Student: What are the target and the starting minibinder doing together? The target is the bacterial hydrogenase maturation factor HypA: MHEFSICRDILAAALEEYRALDPAPKRLKAVRVVAGGMHQIIPEYLATAYGILSRDTPAAGSKLDLVIKPVTGRCRECGWEGEIVPPFFQCAACGALAIDLMQGRELYLDRLEVEDHEHERDQGL

The 66-residue binder starts as: QLSEEEKREIYARVERQYLEDQIKAKKKEKKRKRKIKKKKGTTIVHVIRYIPGAYPLRILYKQLFP

Structure prediction before any mutation:
Amino acid sequence: MHEFSICRDILAAALEEYRALDPAPKRLKAVRVVAGGMHQIIPEYLATAYGILSRDTPAAGSKLDLVIKPVTGRCRECGWEGEIVPPFFQCAACGALAIDLMQGRELYLDRLEVEDHEHERDQGL
Amino acid sequence: QLSEEEKREIYARVERQYLEDQIKAKKKEKKRKRKIKKKKGTTIVHVIRYIPGAYPLRILYKQLFP
């Protein structure tokens, strides 16, 4: 359910951007998503959701390319900076729980890869 | 190992940062620009479009308060 909900919103955004392209491409080849580790996405589950949800859309057969960014934080008590593994929010240097997250909350559609129509090469090609 | 109070403090801190992110994302969306690069029969469309949602908060809540 978690990955399906995220994937639904990813696909909606990707299709909106794809349909706005002019001239219209031949097909959508890939969608790249950057997700911070706070989302705790299981890549296999997201890929499965993408295959199911994209089936009856212009994104059918396209690849979902997921980039996961680590969760990093800064300790308010001692200034330690390092990797955080949710739900465990504890400073590795001093043990405090007051951690400000520096990275890992991102979720964005990064890019589309599309195939152009090849009208090509009639002349001089 | 964590007390209920400690769990609530962790959640509140993350929630505050997430709210701040939503505000920043709205500002970034107003300035968002599409960039197009061609690469031998494949066109790459750089989008950088924030996807709003409370996904991290829901899963974190279930992990802290099962």

Tutor: Its first helix lies against target F89, L97 and R105. Its second strand and the following loop pair with the target backbone from L107 to V114, passing acidic target E16 and E17. Its second helix meets target D9, M38 and H39. All structures and binding effects here are computed predictions, not experimental findings.

Student: Binder L64, in the second helix, grazes target P87. Is the L64F design a stronger binder than the start, or a weaker one?

Tutor: Neither; predicted binding is equivalent. The ring rests on target F89, apparently adding little, so the start remains the working design.

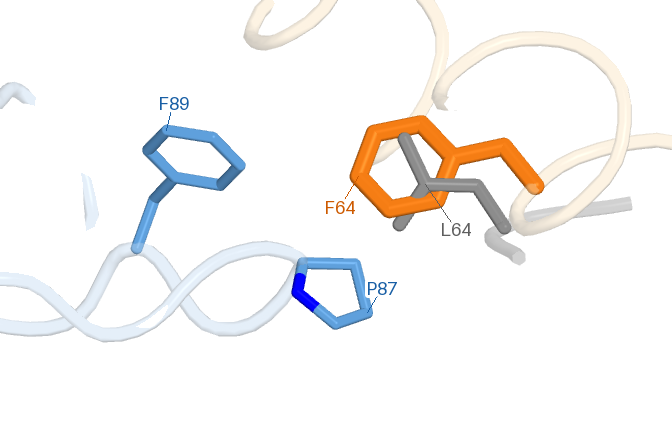
L64F beside target P87 and F89, with the old side chain gray, the new one orange and target residues blue. Each close-up shows one of several predicted models, with close polar atoms joined by dashes; some don't hold up in repeat predictions, and the text doesn't count them.

Student: P56, in the same helix, sits against target M38 and H39. True or false: P56A weakens binding.

Tutor: False; predicted binding improves, and P56A is carried forward. Alanine keeps both contacts, and binder Y18 reaches target H39. Proline lacks a backbone amide hydrogen, so replacing it may suit the helix.

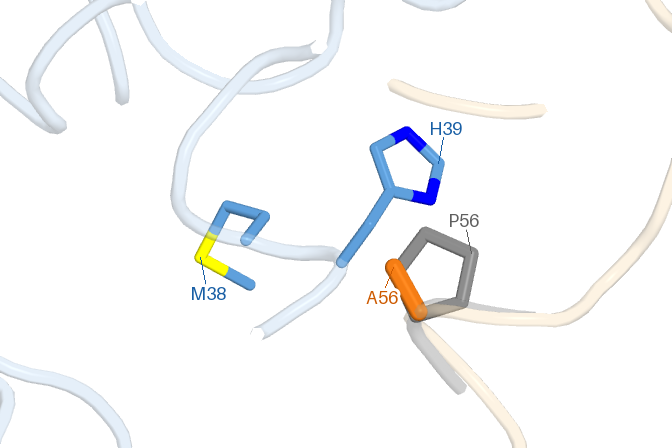
P56A with target M38 and H39.

Student: Binder loop residue R34 forms a salt bridge with target E17. Claim: R34E makes a better binder. Agree or disagree?

Tutor: Disagree; it is predicted to bind worse. Glutamate finds no lasting contact, and losing the attraction to this acidic patch is the likely cost.

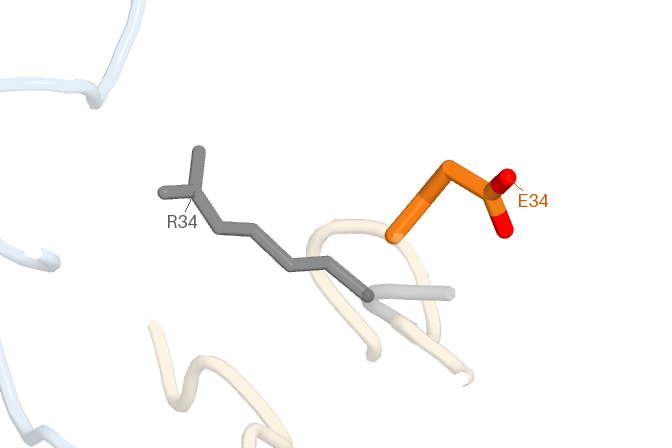
R34E, with the old binder laid onto the new pose and no target residue near enough to draw.

Student: Binder T42, in the second strand, hydrogen-bonds to target K29. Loop residue R49 lies against target A13 and forms salt bridges with target E16 and E17. Tell me if T42I/R49E compromises binding.

Tutor: Yes, modelled binding is compromised. I42 contacts target K29, E113 and E115. E49 keeps its backbone bond to target L109 but puts negative charge beside both glutamates. Repulsion is plausible, though neither replacement is isolated.

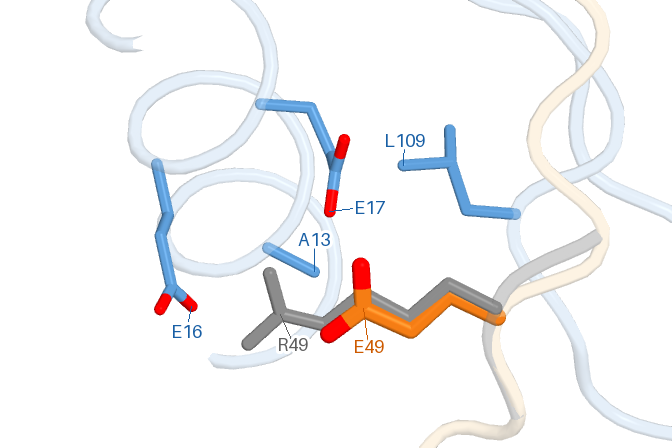
R49E with target A13, E16, E17 and L109.

Student: Y55, in the binder's second helix, nestles against target S5, I6, D9 and L107 and hydrogen-bonds to that aspartate. Characterise the effect of Y55L.

Tutor: Unfavourable: predicted binding suffers. Leucine touches only target H2, and neighbouring binder residues lose target M38 and Q40. Tyrosine's ring and hydroxyl probably help seat this helix.

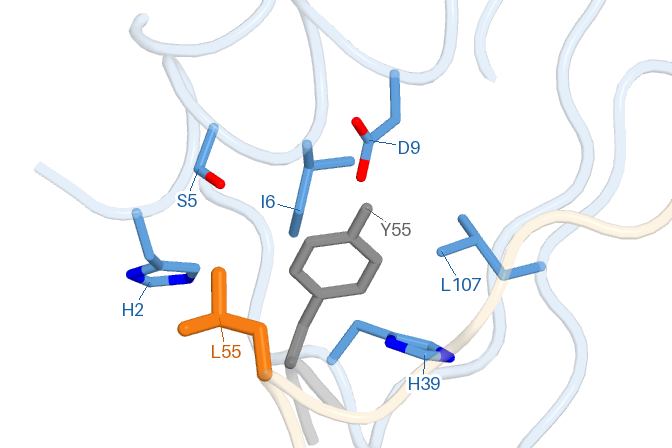
Y55L with target H2, S5, I6, D9 and L107.

Student: Binder Q22, in the first helix, has no stable contact, while strand residue H46 skims target D110 and R111. Does Q22E/H46Y improve affinity?

Tutor: Yes, predicted affinity improves, and both replacements join the working design. Y46 lies against target R111, while E22 remains unengaged. An aromatic face suits arginine, which could explain the gain, but the two changes are not separated.

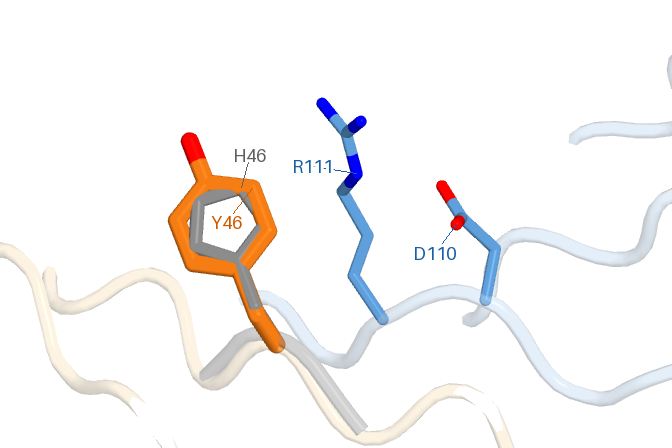
H46Y with target D110 and R111.

Student: Binder Y18, in the first helix, touches target R105, T42 bonds to target K29, and loop residue I51 contacts target D9, L107 and Y108. Is Y18F/T42S/I51L stronger or weaker than the working design?

Tutor: Neither; computed binding is equivalent, so it is not kept. F18 adds target M38, S42 loses the hydrogen bond, and L51 trades target Y108 for target I10. Small gains and losses may cancel.

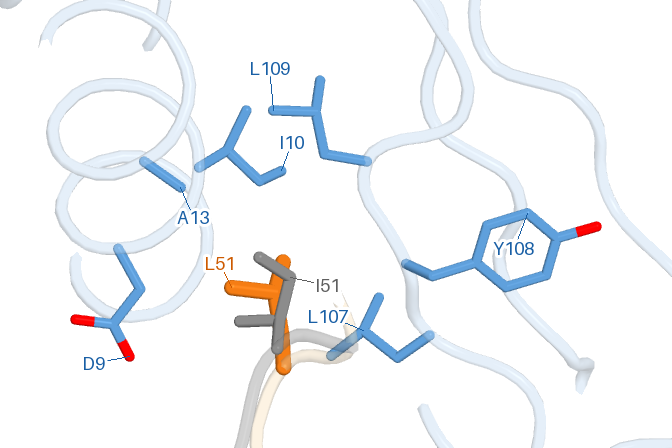
I51L with target D9, I10, L107 and Y108.

Student: True or false: Y18F alone, at that contact with target R105, weakens binding.

Tutor: False; it is expected to bind just as well, and tyrosine stays. F18 gains target M38 as binder A56 loses it. The hydroxyl seems dispensable.

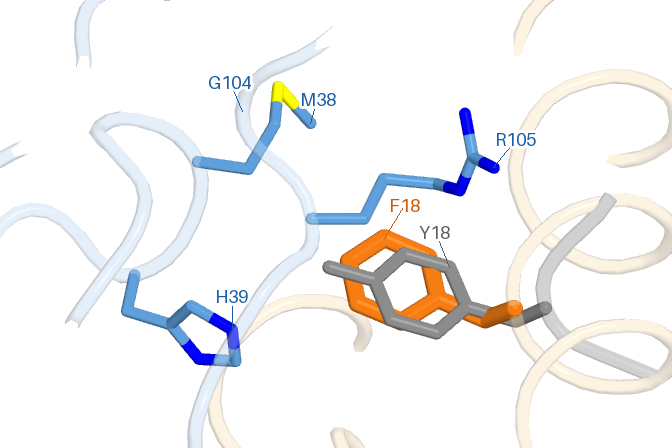
Y18F with target M38, H39 and R105.

Student: In the first helix, binder E6 rests on target L97 and Y18 on target R105. Claim: E6Q/Y18A binds better. Agree or disagree?

Tutor: Disagree; the prediction is about equal, and neither is adopted. Q6 keeps target L97, while A18 hardly reaches the arginine. Binder Y55 and A56 gain hydrogen bonds, so the lost ring may be unimportant or compensated for.

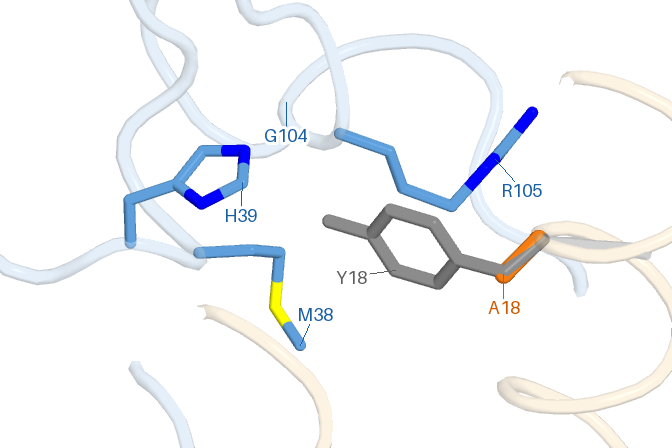
Y18A with target M38, H39 and R105.

Student: Binder K38, in the first strand, brushes target D116, loop residue K40 has no steady partner, and R49 pairs with target E16 and E17. Tell me if K38E/K40L/R49E compromises binding.

Tutor: Yes, predicted binding is compromised. E38 and L40 hold no contacts, E49 faces like charges, and binder R34 loses its salt bridge. Both designs containing R49E fare worse, which supports repulsion as a cause.

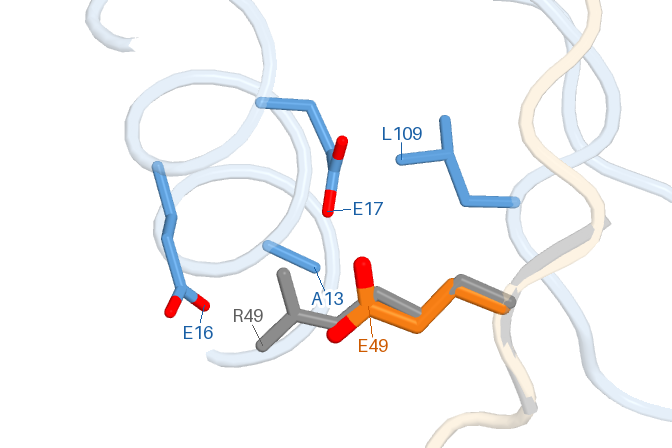
R49E with target A13, E16, E17 and L109.

Student: Binder R13, in the first helix, touches target A98 and bonds to the backbone of target L97, but sits near positive target R76. Characterise R13N/T42S/I51L, which repeats the earlier strand and loop replacements.

Tutor: Unfavourable: modelled binding suffers. N13 bonds to the backbone of target I99 instead, and binder V14 loses target L101. S42 and L51 behave as before. Their earlier tolerance points toward R13N, perhaps because asparagine cannot match arginine's reach.

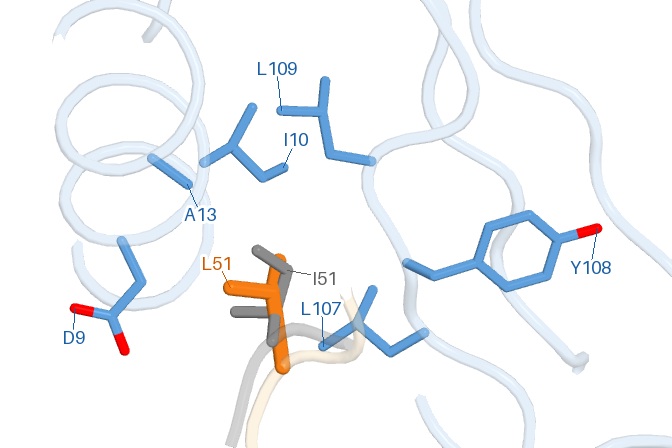
I51L with target D9, I10, L107 and Y108.

Student: Binder strand residue V45 leans on target L21, and R13 on target A98. Does R13N/V45E improve affinity?

Tutor: No, predicted affinity drops. N13 hydrogen-bonds to target R76 and I99, but E45 loses the leucine, and binder I48 loses its backbone bonds to target L109 and D110. Charge at a hydrophobic spot may disturb the pairing, although R13N could share the blame.

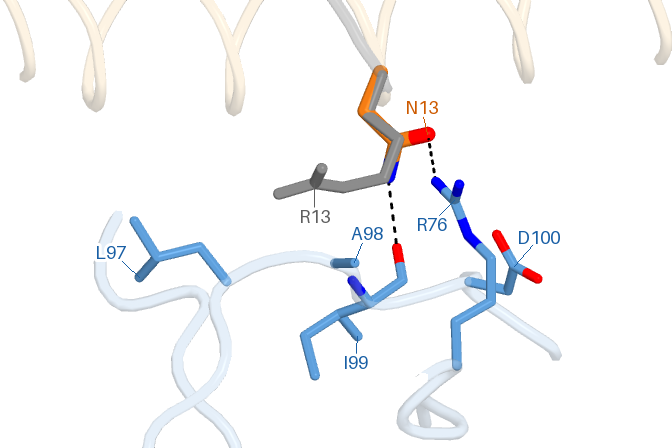
R13N with target R76, L97, A98 and I99.

Student: Binder I36, in the first strand, has no regular contact, loop residue I48 lies on target Y108, and A56 meets target M38 and H39. Is I36Y/I48K/A56I stronger or weaker?

Tutor: A stronger binder, by prediction, and it becomes the working design. Y36 grazes target L21, K48 preserves the packing and backbone bonds, and I56 adds target R105. Lysine's long stem can lie against a ring, but these contacts do not reveal which replacement helps.

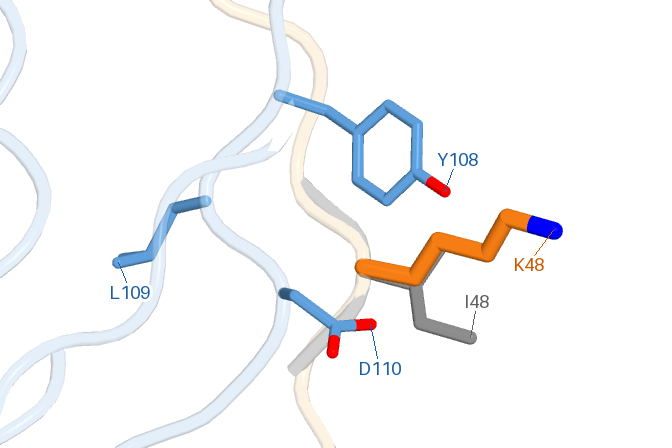
I48K with target Y108, L109 and D110.

Student: Binder I56 now touches target M38, H39 and R105. True or false: reverting with I56A weakens binding.

Tutor: False; computed binding is about as good, although alanine loses target R105. The preceding gain therefore probably owes more to I36Y, I48K or both. I56 stays.

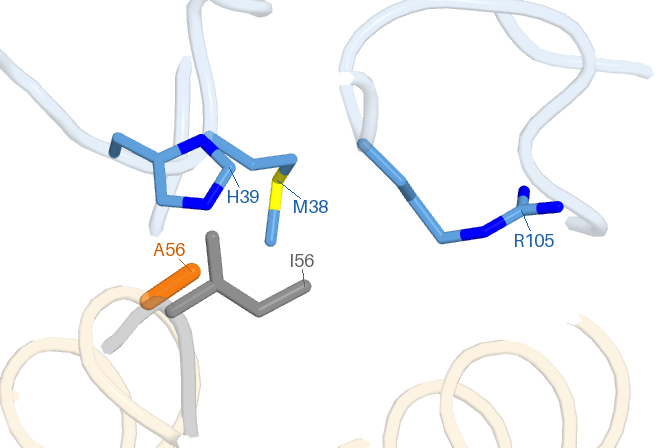
I56A with target M38, H39 and R105.

Student: Near the binder's start, L2 contacts target L97. Y18 now only skims target R105, and loop residue G53 has no stable partner. Claim: L2F/Y18F/G53L binds better. Agree or disagree?

Tutor: Disagree; predicted binding is worse. F2 adds target F88 and Q90, F18 meets target M38 and R105, and L53 reaches target L107. These extra contacts do not explain the decline. The loop might need glycine's flexibility.

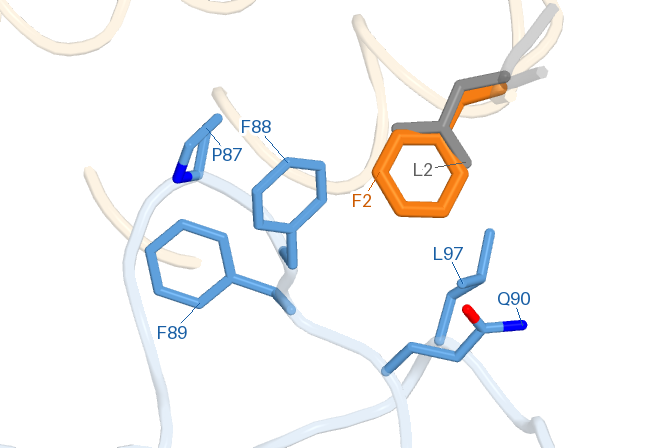
L2F with target F88, Q90 and L97.

Student: Binder E6 touches target L97, R49 bridges to target E16 and E17, and I56 meets target M38, H39 and R105. Tell me if E6T/R49S/I56F compromises binding.

Tutor: Yes, binding is expected to weaken. T6 scarcely reaches its partner, F56 keeps the same neighbours, and S49 holds target L109 but loses both salt bridges. Serine's short reach is a likely cause, though not an isolated one.

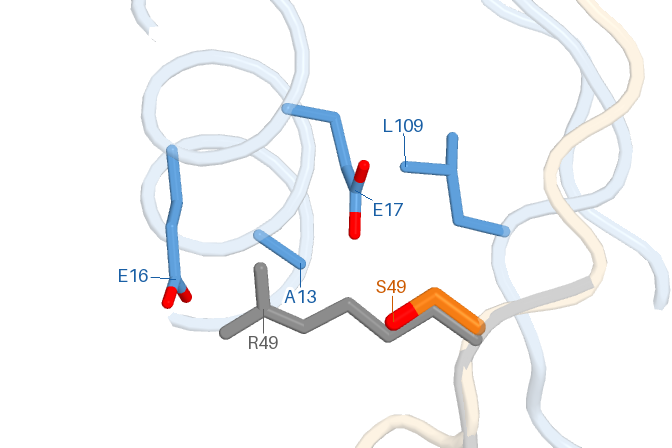
R49S with target A13, E16, E17 and L109.

Student: In the binder's helices, I10 rests on target F89, Y55 bonds to target S5 and D9, and I59 touches target H2. Characterise I10M/Y55F/I59N.

Tutor: Unfavourable: computed binding suffers. M10 adds target F88, but F55 has no lasting contact and N59 only brushes target H2. The tyrosine hydroxyl may hold the ring in place, though I59N could also loosen the helix.

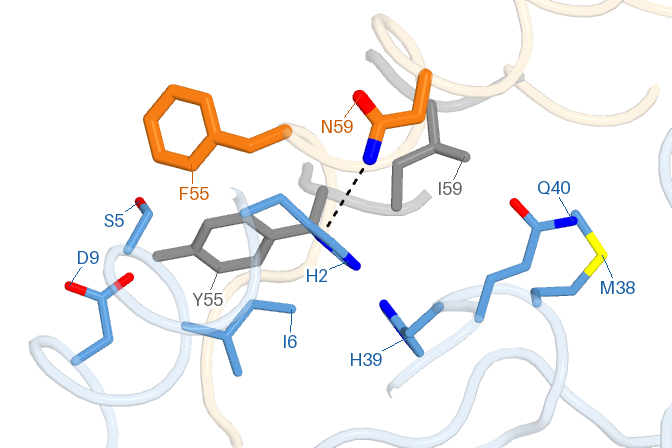
Y55F and I59N with target H2, S5, I6 and D9.

Student: Binder K48 lies on target Y108, R49 pairs with the two glutamates, and I56 sits by target M38, H39 and R105. Does K48M/R49Y/I56L improve affinity?

Tutor: No, predicted affinity is steady, and the working design stands. M48 and L56 retain their contacts. Y49 spreads across target A13, E16, E17 and L109 and hydrogen-bonds to target E16, which may offset the missing salt bridges.

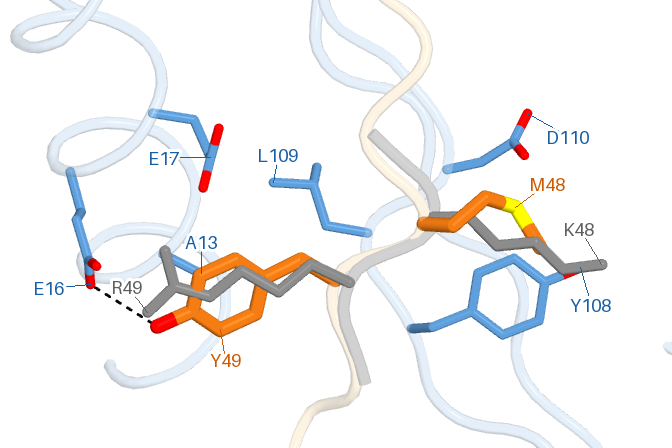
R49Y and K48M with target E16, E17, Y108 and L109.

Student: Binder Q17, in the first helix, fits against target D100, L101 and R105 and bonds to that leucine's backbone. K40 is unengaged, and R49 has its salt bridges. Is Q17M/K40Y/R49Y stronger or weaker?

Tutor: Far weaker, in the prediction. Y49 makes the same contacts as in the previous design, and Y40 finds no partner. M17 loses target D100 and the backbone hydrogen bond, which requires a polar side chain. That makes Q17M the leading suspect, although it is never tried alone.

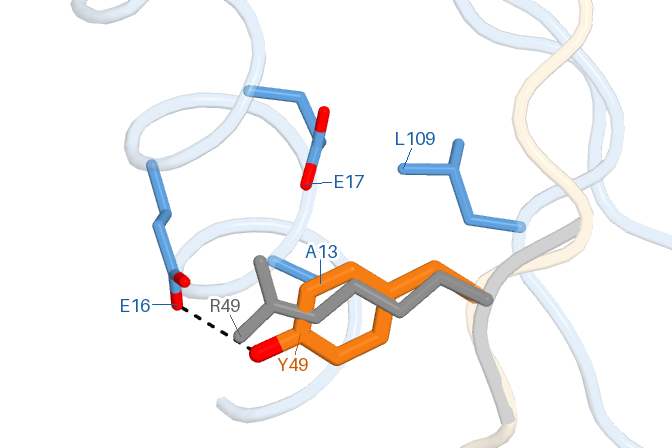
R49Y with target A13, E16, E17 and L109.

Student: Which design is best overall?

Tutor: The one carrying Q22E/I36Y/H46Y/I48K/P56I relative to the start. It is predicted to bind far better, with a confidently modelled interface. Its sequence is: QLSEEEKREIYARVERQYLEDEIKAKKKEKKRKRKYKKKKGTTIVYVKRYIPGAYILRILYKQLFP

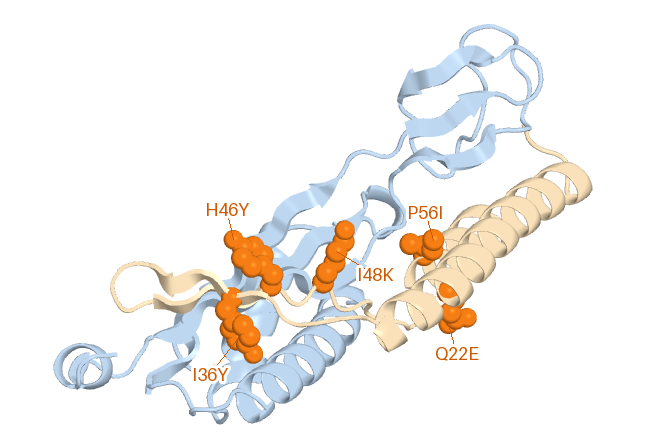
The final complex, with the target pale blue, the binder pale orange and side chains that differ from the start as orange spheres.

Student: What does this target want from a binder?

Tutor: The predictions favour backbone pairing along target L107 to V114, supported by a hydrophobic side chain at binder position 45. They favour tyrosine at binder 55, bonding to target S5 and D9, and probably glutamine at 17 and arginine at 13. Facing target E16 and E17, they favour arginine at binder 34 and a large hydrogen-bond donor at 49, either arginine or apparently tyrosine.

At binder 56, alanine is preferred to proline, and isoleucine serves about as well. Binder E22 with Y46, and Y36 with K48, are worth keeping, though their individual shares are unknown, while position 18 is permissive. The predictions argue against acids at binder 34 and 49, and probably 45, and against giving up the hydrogen bonds at 17 and 55 for purely hydrophobic side chains.